Scientist: The target is a tetracyclin repressor-like C-terminal domain-containing protein from Streptomyces.

Target sequence: MTGAVGFWFSAERAYPLAHAGPDPRFSEALINSVAAVLVGYGYPPFESLEDWEGLESALAGYLCQRKETT

Starting binder: SYLAELDASRLKERASALPFVQSVSVLPSKDGLKYIVQIVHKSKAVVNVLIDVRTREAKILANGEAITRPTGSEEEAERVVDEAVRVLRQQ

Colleague: All structures here are computed, and every verdict on binding comes from a prediction about the interface, not a measurement.

Scientist: The first round is P19G/V46L. Binder Pro19 sits in a loop with no steady target contact, while Val46, on the third strand, rests against target Ala36 and Val39. What happens?

Colleague: Predicted binding is much stronger, making this the reference. Leu46 lies against target Ala35 and Ala36 and forms a backbone hydrogen bond to Asn32, while binder Asn48 and Gly64 lose their backbone bonds to the target. The longer leucine may cover those small alanines better, though Gly19, still out of contact, could contribute.

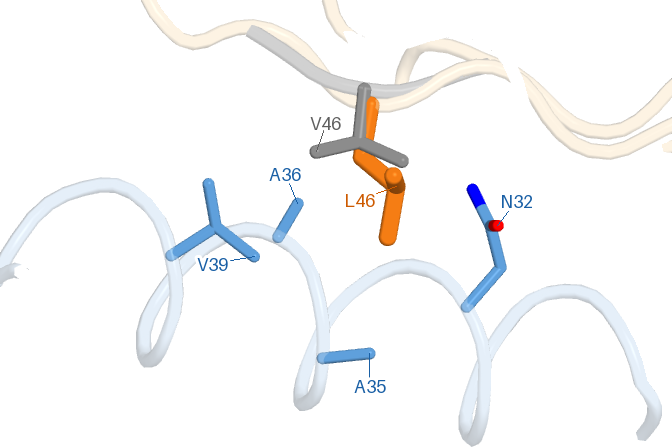
V46L beside target Asn32, Ala35, Ala36 and Val39, with the old side chain gray, the new one orange and target residues blue. Here and below, any dashes link polar atoms that lie close in one sampled model; the discussion ignores those that don't recur across predictions.

Scientist: What about L27F/Q38E/L50V/E65D? Binder Leu27 lies along the target's Phe46, Glu47 and Ser48 loop. Gln38 meets Pro45 and Phe46, hydrogen bonding to the latter's backbone. Leu50 touches target Glu28 and Trp52, and Glu65 grazes Ala29.

Colleague: Predicted affinity is far lower, and no reliable binding arrangement emerges. Glutamate lacks glutamine's hydrogen bond donor and valine has less reach than leucine, so either could contribute.

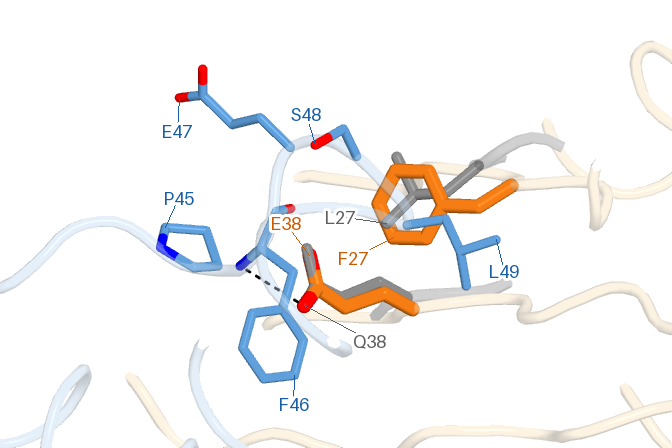
L27F and Q38E with the target stretch from Pro45 to Leu49.

Scientist: And L27V/L46V? These shorten the binder leucines facing that loop and the Ala35 and Ala36 patch.

Colleague: Predicted binding is much weaker, with no trustworthy placement. Valine branches close to the backbone and may fall short at either site. The starting design docks with Val46, which casts some suspicion on Val27.

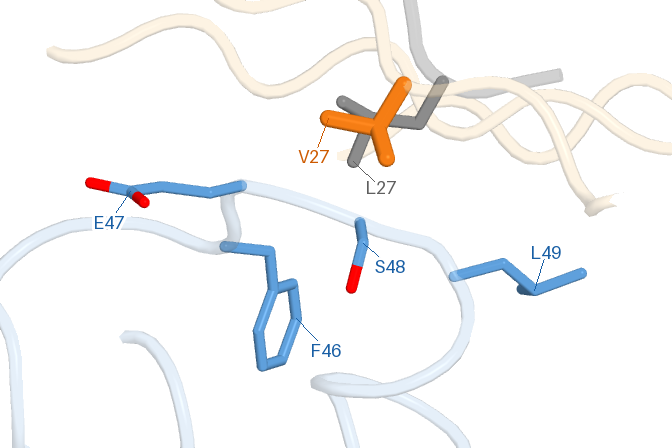
L27V with target Phe46, Glu47, Ser48 and Leu49.

Scientist: How does P28E/E76Q/A77V fare? Binder Pro28, on the first strand, brushes target Leu49. Glu76 and Ala77, in the second helix, have no lasting contact.

Colleague: Predicted affinity is higher, and all three changes enter the reference. Binder Glu28 still only brushes Leu49 and the others stay clear, so contacts don't explain the gain. Removing proline might regularize the strand.

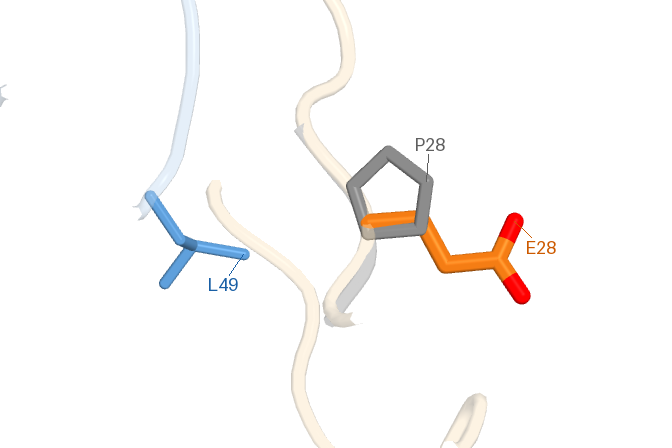
P28E near target Leu49.

Scientist: Take Q22E/H41L/A66R. Binder Gln22 and His41 have no steady target contact, and Ala66, on the fifth strand, grazes target Ala29.

Colleague: Here predicted binding is far weaker. Arg66 forms a salt bridge with target Glu28, while Glu22 and Leu41 stay out of contact. Binder Leu46 loses its backbone bond to target Asn32, but whether that explains the drop is unclear.

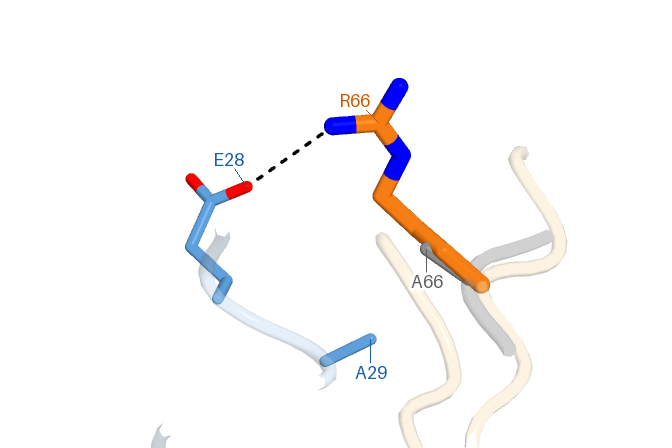
A66R with target Glu28 and Ala29.

Scientist: What does L27V/K34A/L46Y/N48T do? Binder Leu27 lines the target loop and Lys34 skims Leu49. Leu46 covers the alanines, and both it and Asn48 hydrogen bond to target Asn32.

Colleague: It leaves predicted affinity much lower and the complex uncertain. Tyrosine may crowd the target helix, and threonine may not reach Asn32. Val27 is also present again, so the blame can't be assigned.

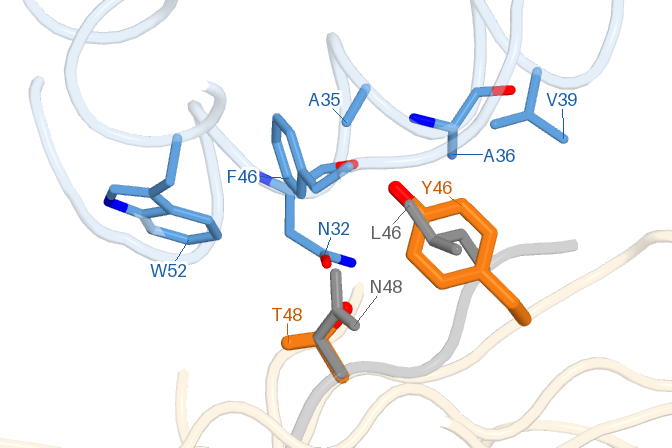
L46Y and N48T overlaid on the reference pose, with target Asn32, Ala35, Ala36, Val39, Phe46 and Trp52.

Scientist: Suppose we take Q22E/S25E, at first-strand binder positions with no steady hold on the target?

Colleague: Predicted binding is essentially unchanged, so the reference stays. Neither glutamate engages the target. Binder Lys44 picks up target Val39, and Leu46 again loses its backbone bond to Asn32, suggesting that this loss alone need not be costly.

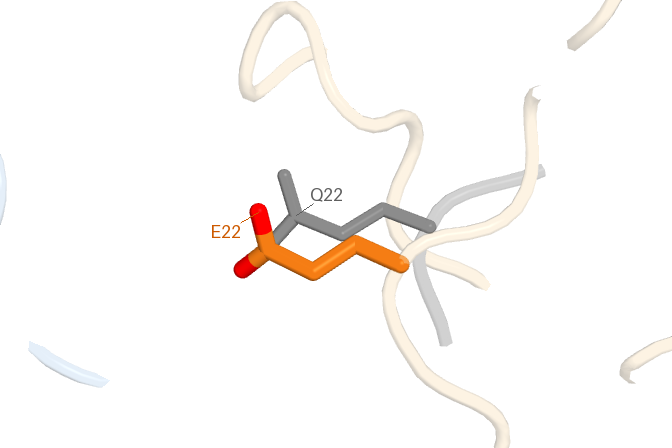
Q22E, with no target residue close enough to draw.

Scientist: Then L46V/A66S/T71Y/G72S? Binder Leu46 sits on the target alanines and bonds to Asn32, Ala66 grazes Ala29, and loop residues Thr71 and Gly72 make no lasting contact.

Colleague: The predicted affinity is far lower. Val46 returns to target Ala36 and Val39, and binder Lys44 also meets Val39. Ser66 only grazes Ala29, and the loop stays clear. This fits a preference for Leu46, although the loop changes might also disturb the fold.

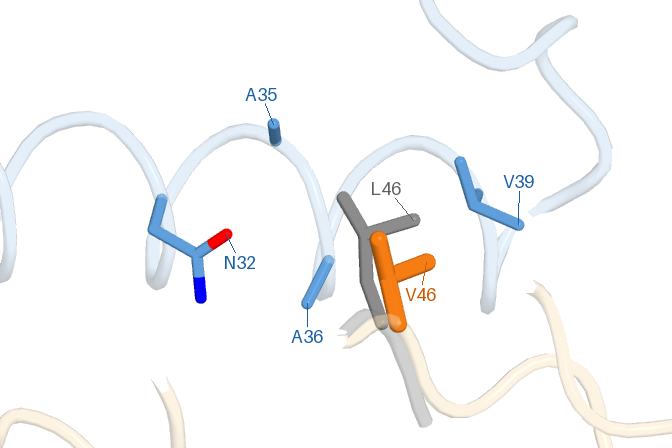
L46V with target Asn32, Ala35, Ala36 and Val39.

Scientist: Consider Q38G/L50N/L61T. Binder Gln38 holds target Pro45 and Phe46. Leu50 and Leu61 both press on target Glu28 and Trp52, and Leu61 also contacts Asn32, including through a backbone hydrogen bond.

Colleague: Much weaker binding is predicted, without a dependable docking position. Glycine removes the side chain that bonds to the loop, and smaller polar residues probably cover the tryptophan's broad ring poorly. These effects can't be separated.

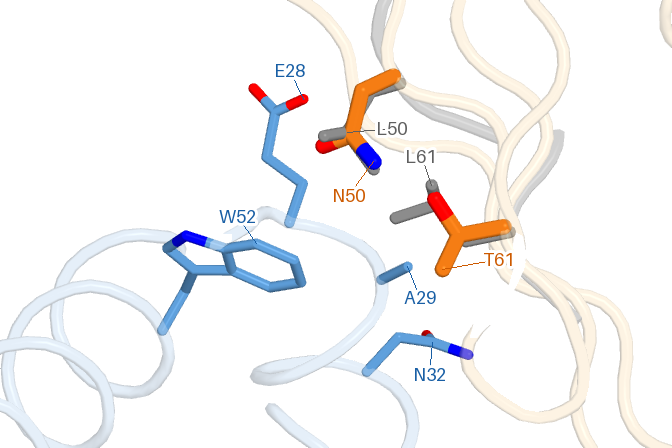
L61T and L50N overlaid on the reference pose, with target Glu28, Ala29, Asn32 and Trp52.

Scientist: What about D7L/Q22E/H41L/A66R? Binder Asp7, in the first helix, has no steady target contact, nor do Gln22 and His41. Ala66 grazes target Ala29.

Colleague: Predicted binding is stronger, and this becomes the reference. Arg66 again pairs its positive charge with target Glu28, and Leu46 keeps its backbone bond. Only D7L distinguishes this from the fifth round, yet Leu7 makes no steady contact. An indirect effect on the fold is possible, but contacts don't explain the reversal.

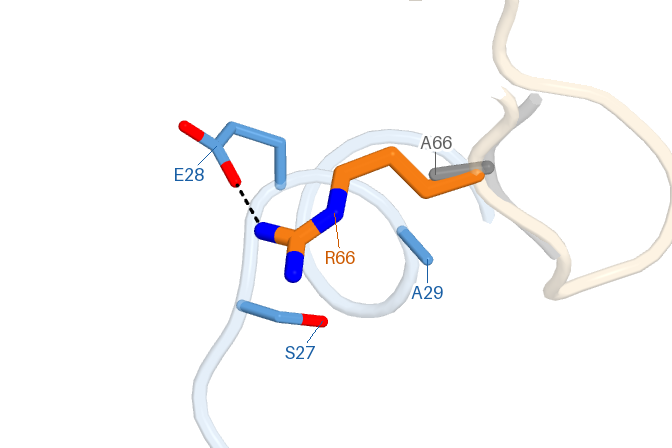
A66R with target Ser27, Glu28 and Ala29.

Scientist: How about S29M/L46Q/N48T/R66N? Binder Ser29 skims target Leu49, Leu46 covers the alanines and joins Asn48 in bonding to Asn32, and Arg66 pairs with target Glu28.

Colleague: Predicted affinity comes out much lower, and the binder has no convincing placement. Glutamine brings a polar amide to a nonpolar patch, threonine alters the partner for Asn32, and asparagine can't form a salt bridge. Any of these may matter.

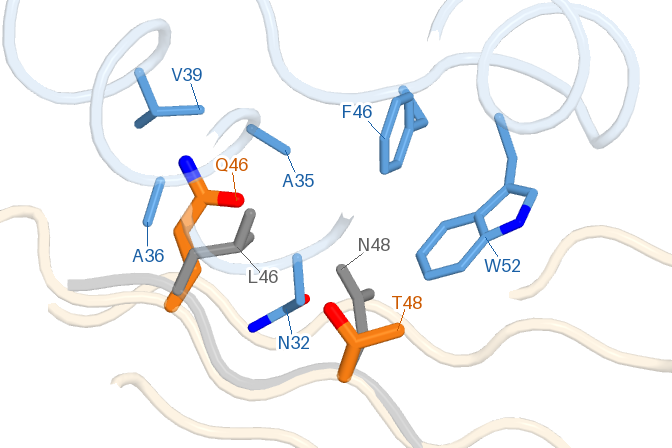
L46Q and N48T overlaid on the reference pose, with target Asn32, Ala35, Ala36, Val39, Phe46 and Trp52.

Scientist: And L27F/E28A/I36M/R66S? Binder Leu27 lines the target loop, its neighbor Glu28 brushes Leu49, Ile36 rests on Leu49 and Trp52, and Arg66 bridges to the target's Glu28.

Colleague: Predicted binding holds about level, and the reference stands. Phe27 keeps the loop contacts and adds target Leu49, while Met36 keeps its partners and adds Phe46. Ala28 still brushes Leu49, and Ser66 merely grazes Ala29. Extra packing may offset the lost salt bridge, or that bridge may matter little. Phe27 can apparently fit, which points toward the other changes in the second round.

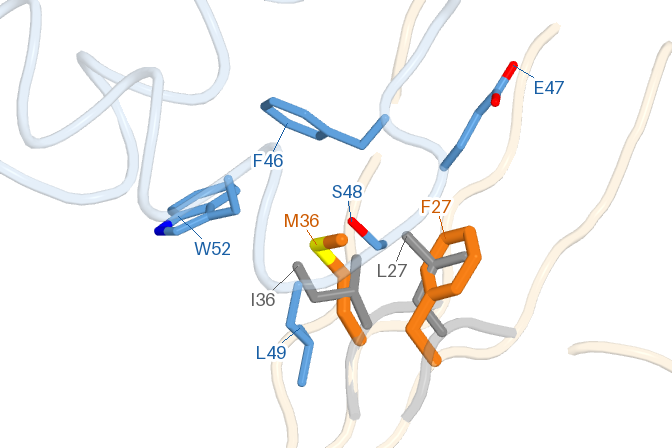
L27F and I36M with target Phe46, Glu47, Ser48, Leu49 and Trp52.

Scientist: What comes of L27M/I36L/Q38L/L46F? Binder Leu27 and Gln38 hold the target loop, Ile36 meets Leu49 and Trp52, and Leu46 covers Ala35 and Ala36.

Colleague: Predicted binding is far weaker, with no credible complex. Hydrophobicity alone seems insufficient: Leu38 has no side-chain hydrogen bond to offer the target backbone, and a phenylalanine at binder position 46 may be too bulky. Neither change is isolated.

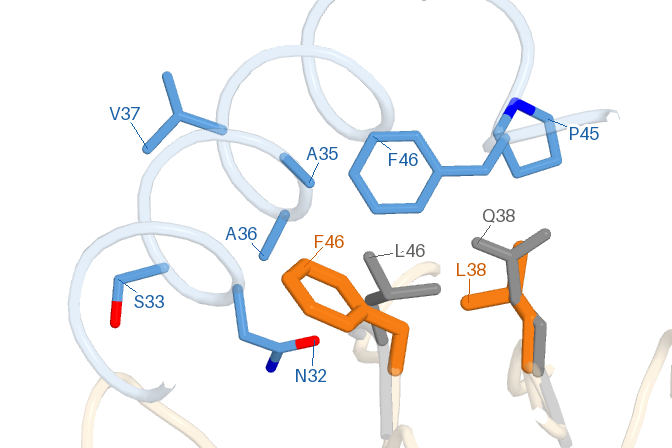
L46F and Q38L overlaid on the reference pose, with target Asn32, Ser33, Ala35, Ala36, Val37, Pro45 and Phe46.

Scientist: Take L27Q/K59L/A62L/E65K. Binder Leu27 lies on the target loop, and Lys59 leans on target Glu28 in a salt bridge. Ala62 and Glu65 lightly touch Asn32 and Ala29, respectively.

Colleague: The result is much lower predicted affinity and an unresolved placement. Plausible causes include making position 27 polar and removing a positive charge beside the target's glutamate.

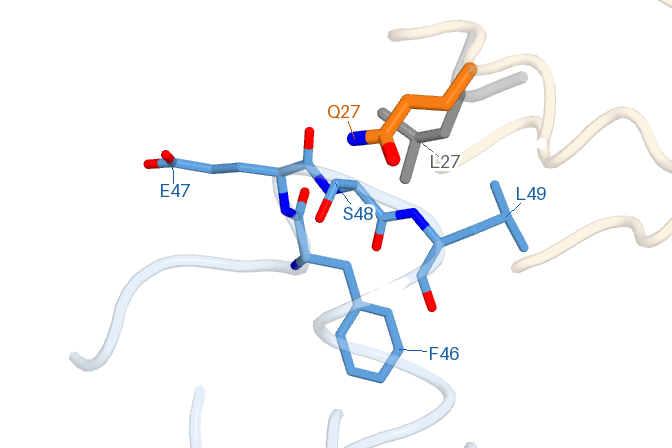
L27Q overlaid on the reference pose, with target Phe46, Glu47, Ser48 and Leu49.

Scientist: What about N48K/E65S? Binder Asn48 hydrogen bonds to target Asn32, and Glu65 grazes Ala29.

Colleague: Predicted binding is much weaker. Lys48 still bonds to target Asn32 and now also presses against it, Phe46 and Trp52, while Ser65 grazes Ala29. Burying a charge among those rings may cost more than the added contact returns, though E65S could share responsibility.

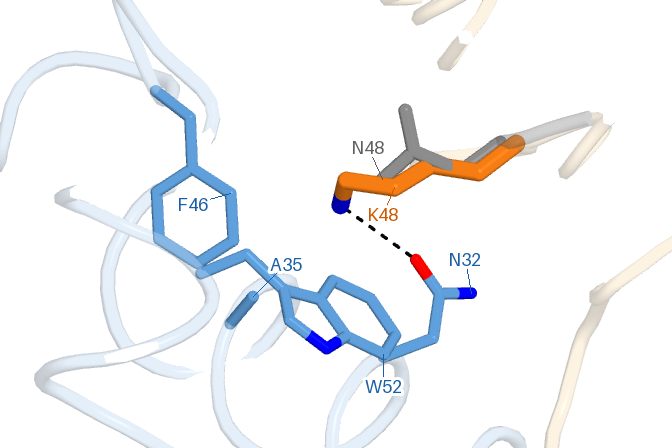
N48K with target Asn32, Ala35, Phe46 and Trp52.

Scientist: And E28P/N48V/A62G/E65K? Binder Glu28 brushes target Leu49, Asn48 bonds to Asn32, Ala62 skims that same residue, and Glu65 grazes Ala29.

Colleague: Again, predicted affinity is far lower. Val48 touches target Asn32 without a hydrogen bond, Pro28 slips out of contact, and Gly62 and Lys65 keep only faint contacts. Position 48 may need a compact polar residue, but proline and glycine could also unsettle their strands.

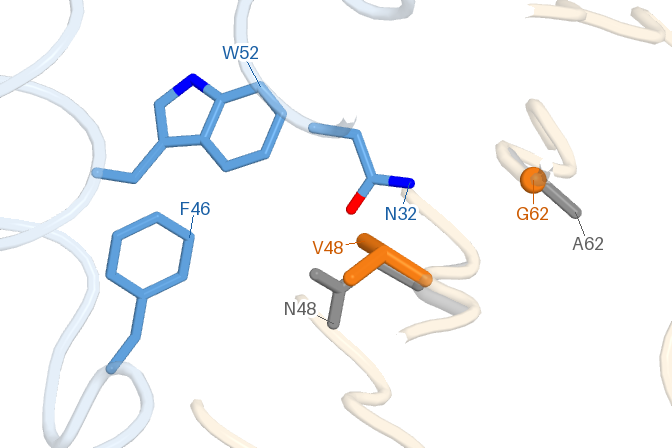
N48V and A62G with target Asn32, Phe46 and Trp52.

Scientist: Which design is best overall?

Colleague: The tenth round's, carrying D7L/P19G/Q22E/P28E/H41L/V46L/A66R/E76Q/A77V. Its interface is confidently modelled, and its predicted binding is much stronger than the starting design's.

Final binder: SYLAELLASRLKERASALGFVESVSVLESKDGLKYIVQIVLKSKALVNVLIDVRTREAKILANGERITRPTGSEEQVERVVDEAVRVLRQQ

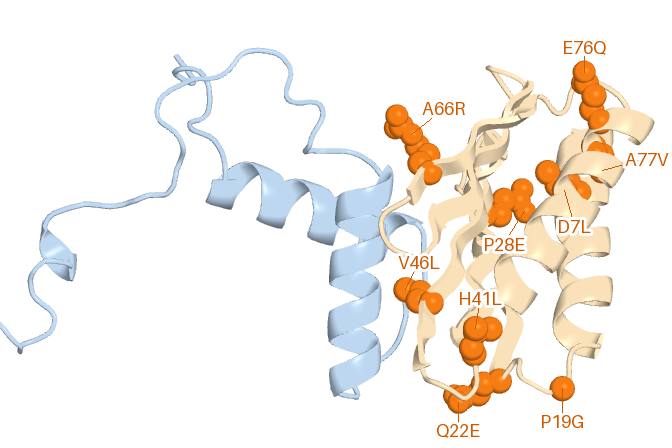
The final complex, with the target pale blue, the binder pale orange and side chains that differ from the start as orange spheres.

Scientist: So what does this target want from a binder?

Colleague: The predictions favor a sheet with nonpolar side chains around well-placed polar ones. Binder Leu46 covers target Ala35 and Ala36, while Ile36, Leu50 and Leu61 gather around Trp52. Leu27 and Val40 meet the target loop, and Phe27 with Met36 appears tolerated. Binder Gln38 bonds to the backbone of target Phe46, and Asn48 bonds to Asn32, as do the backbones of Leu46 and Leu61. Lys59 and Arg66 complement target Glu28, though the arginine seems replaceable.

The predictions disfavor designs with valine or glutamine at binder position 27, smaller, aromatic or polar replacements for Leu46, shortened side chains beside target Trp52, or loss of Gln38, Asn48 or Lys59. These changes all come in combinations, so each preference is an inference, and positions away from the interface can also shift predicted binding.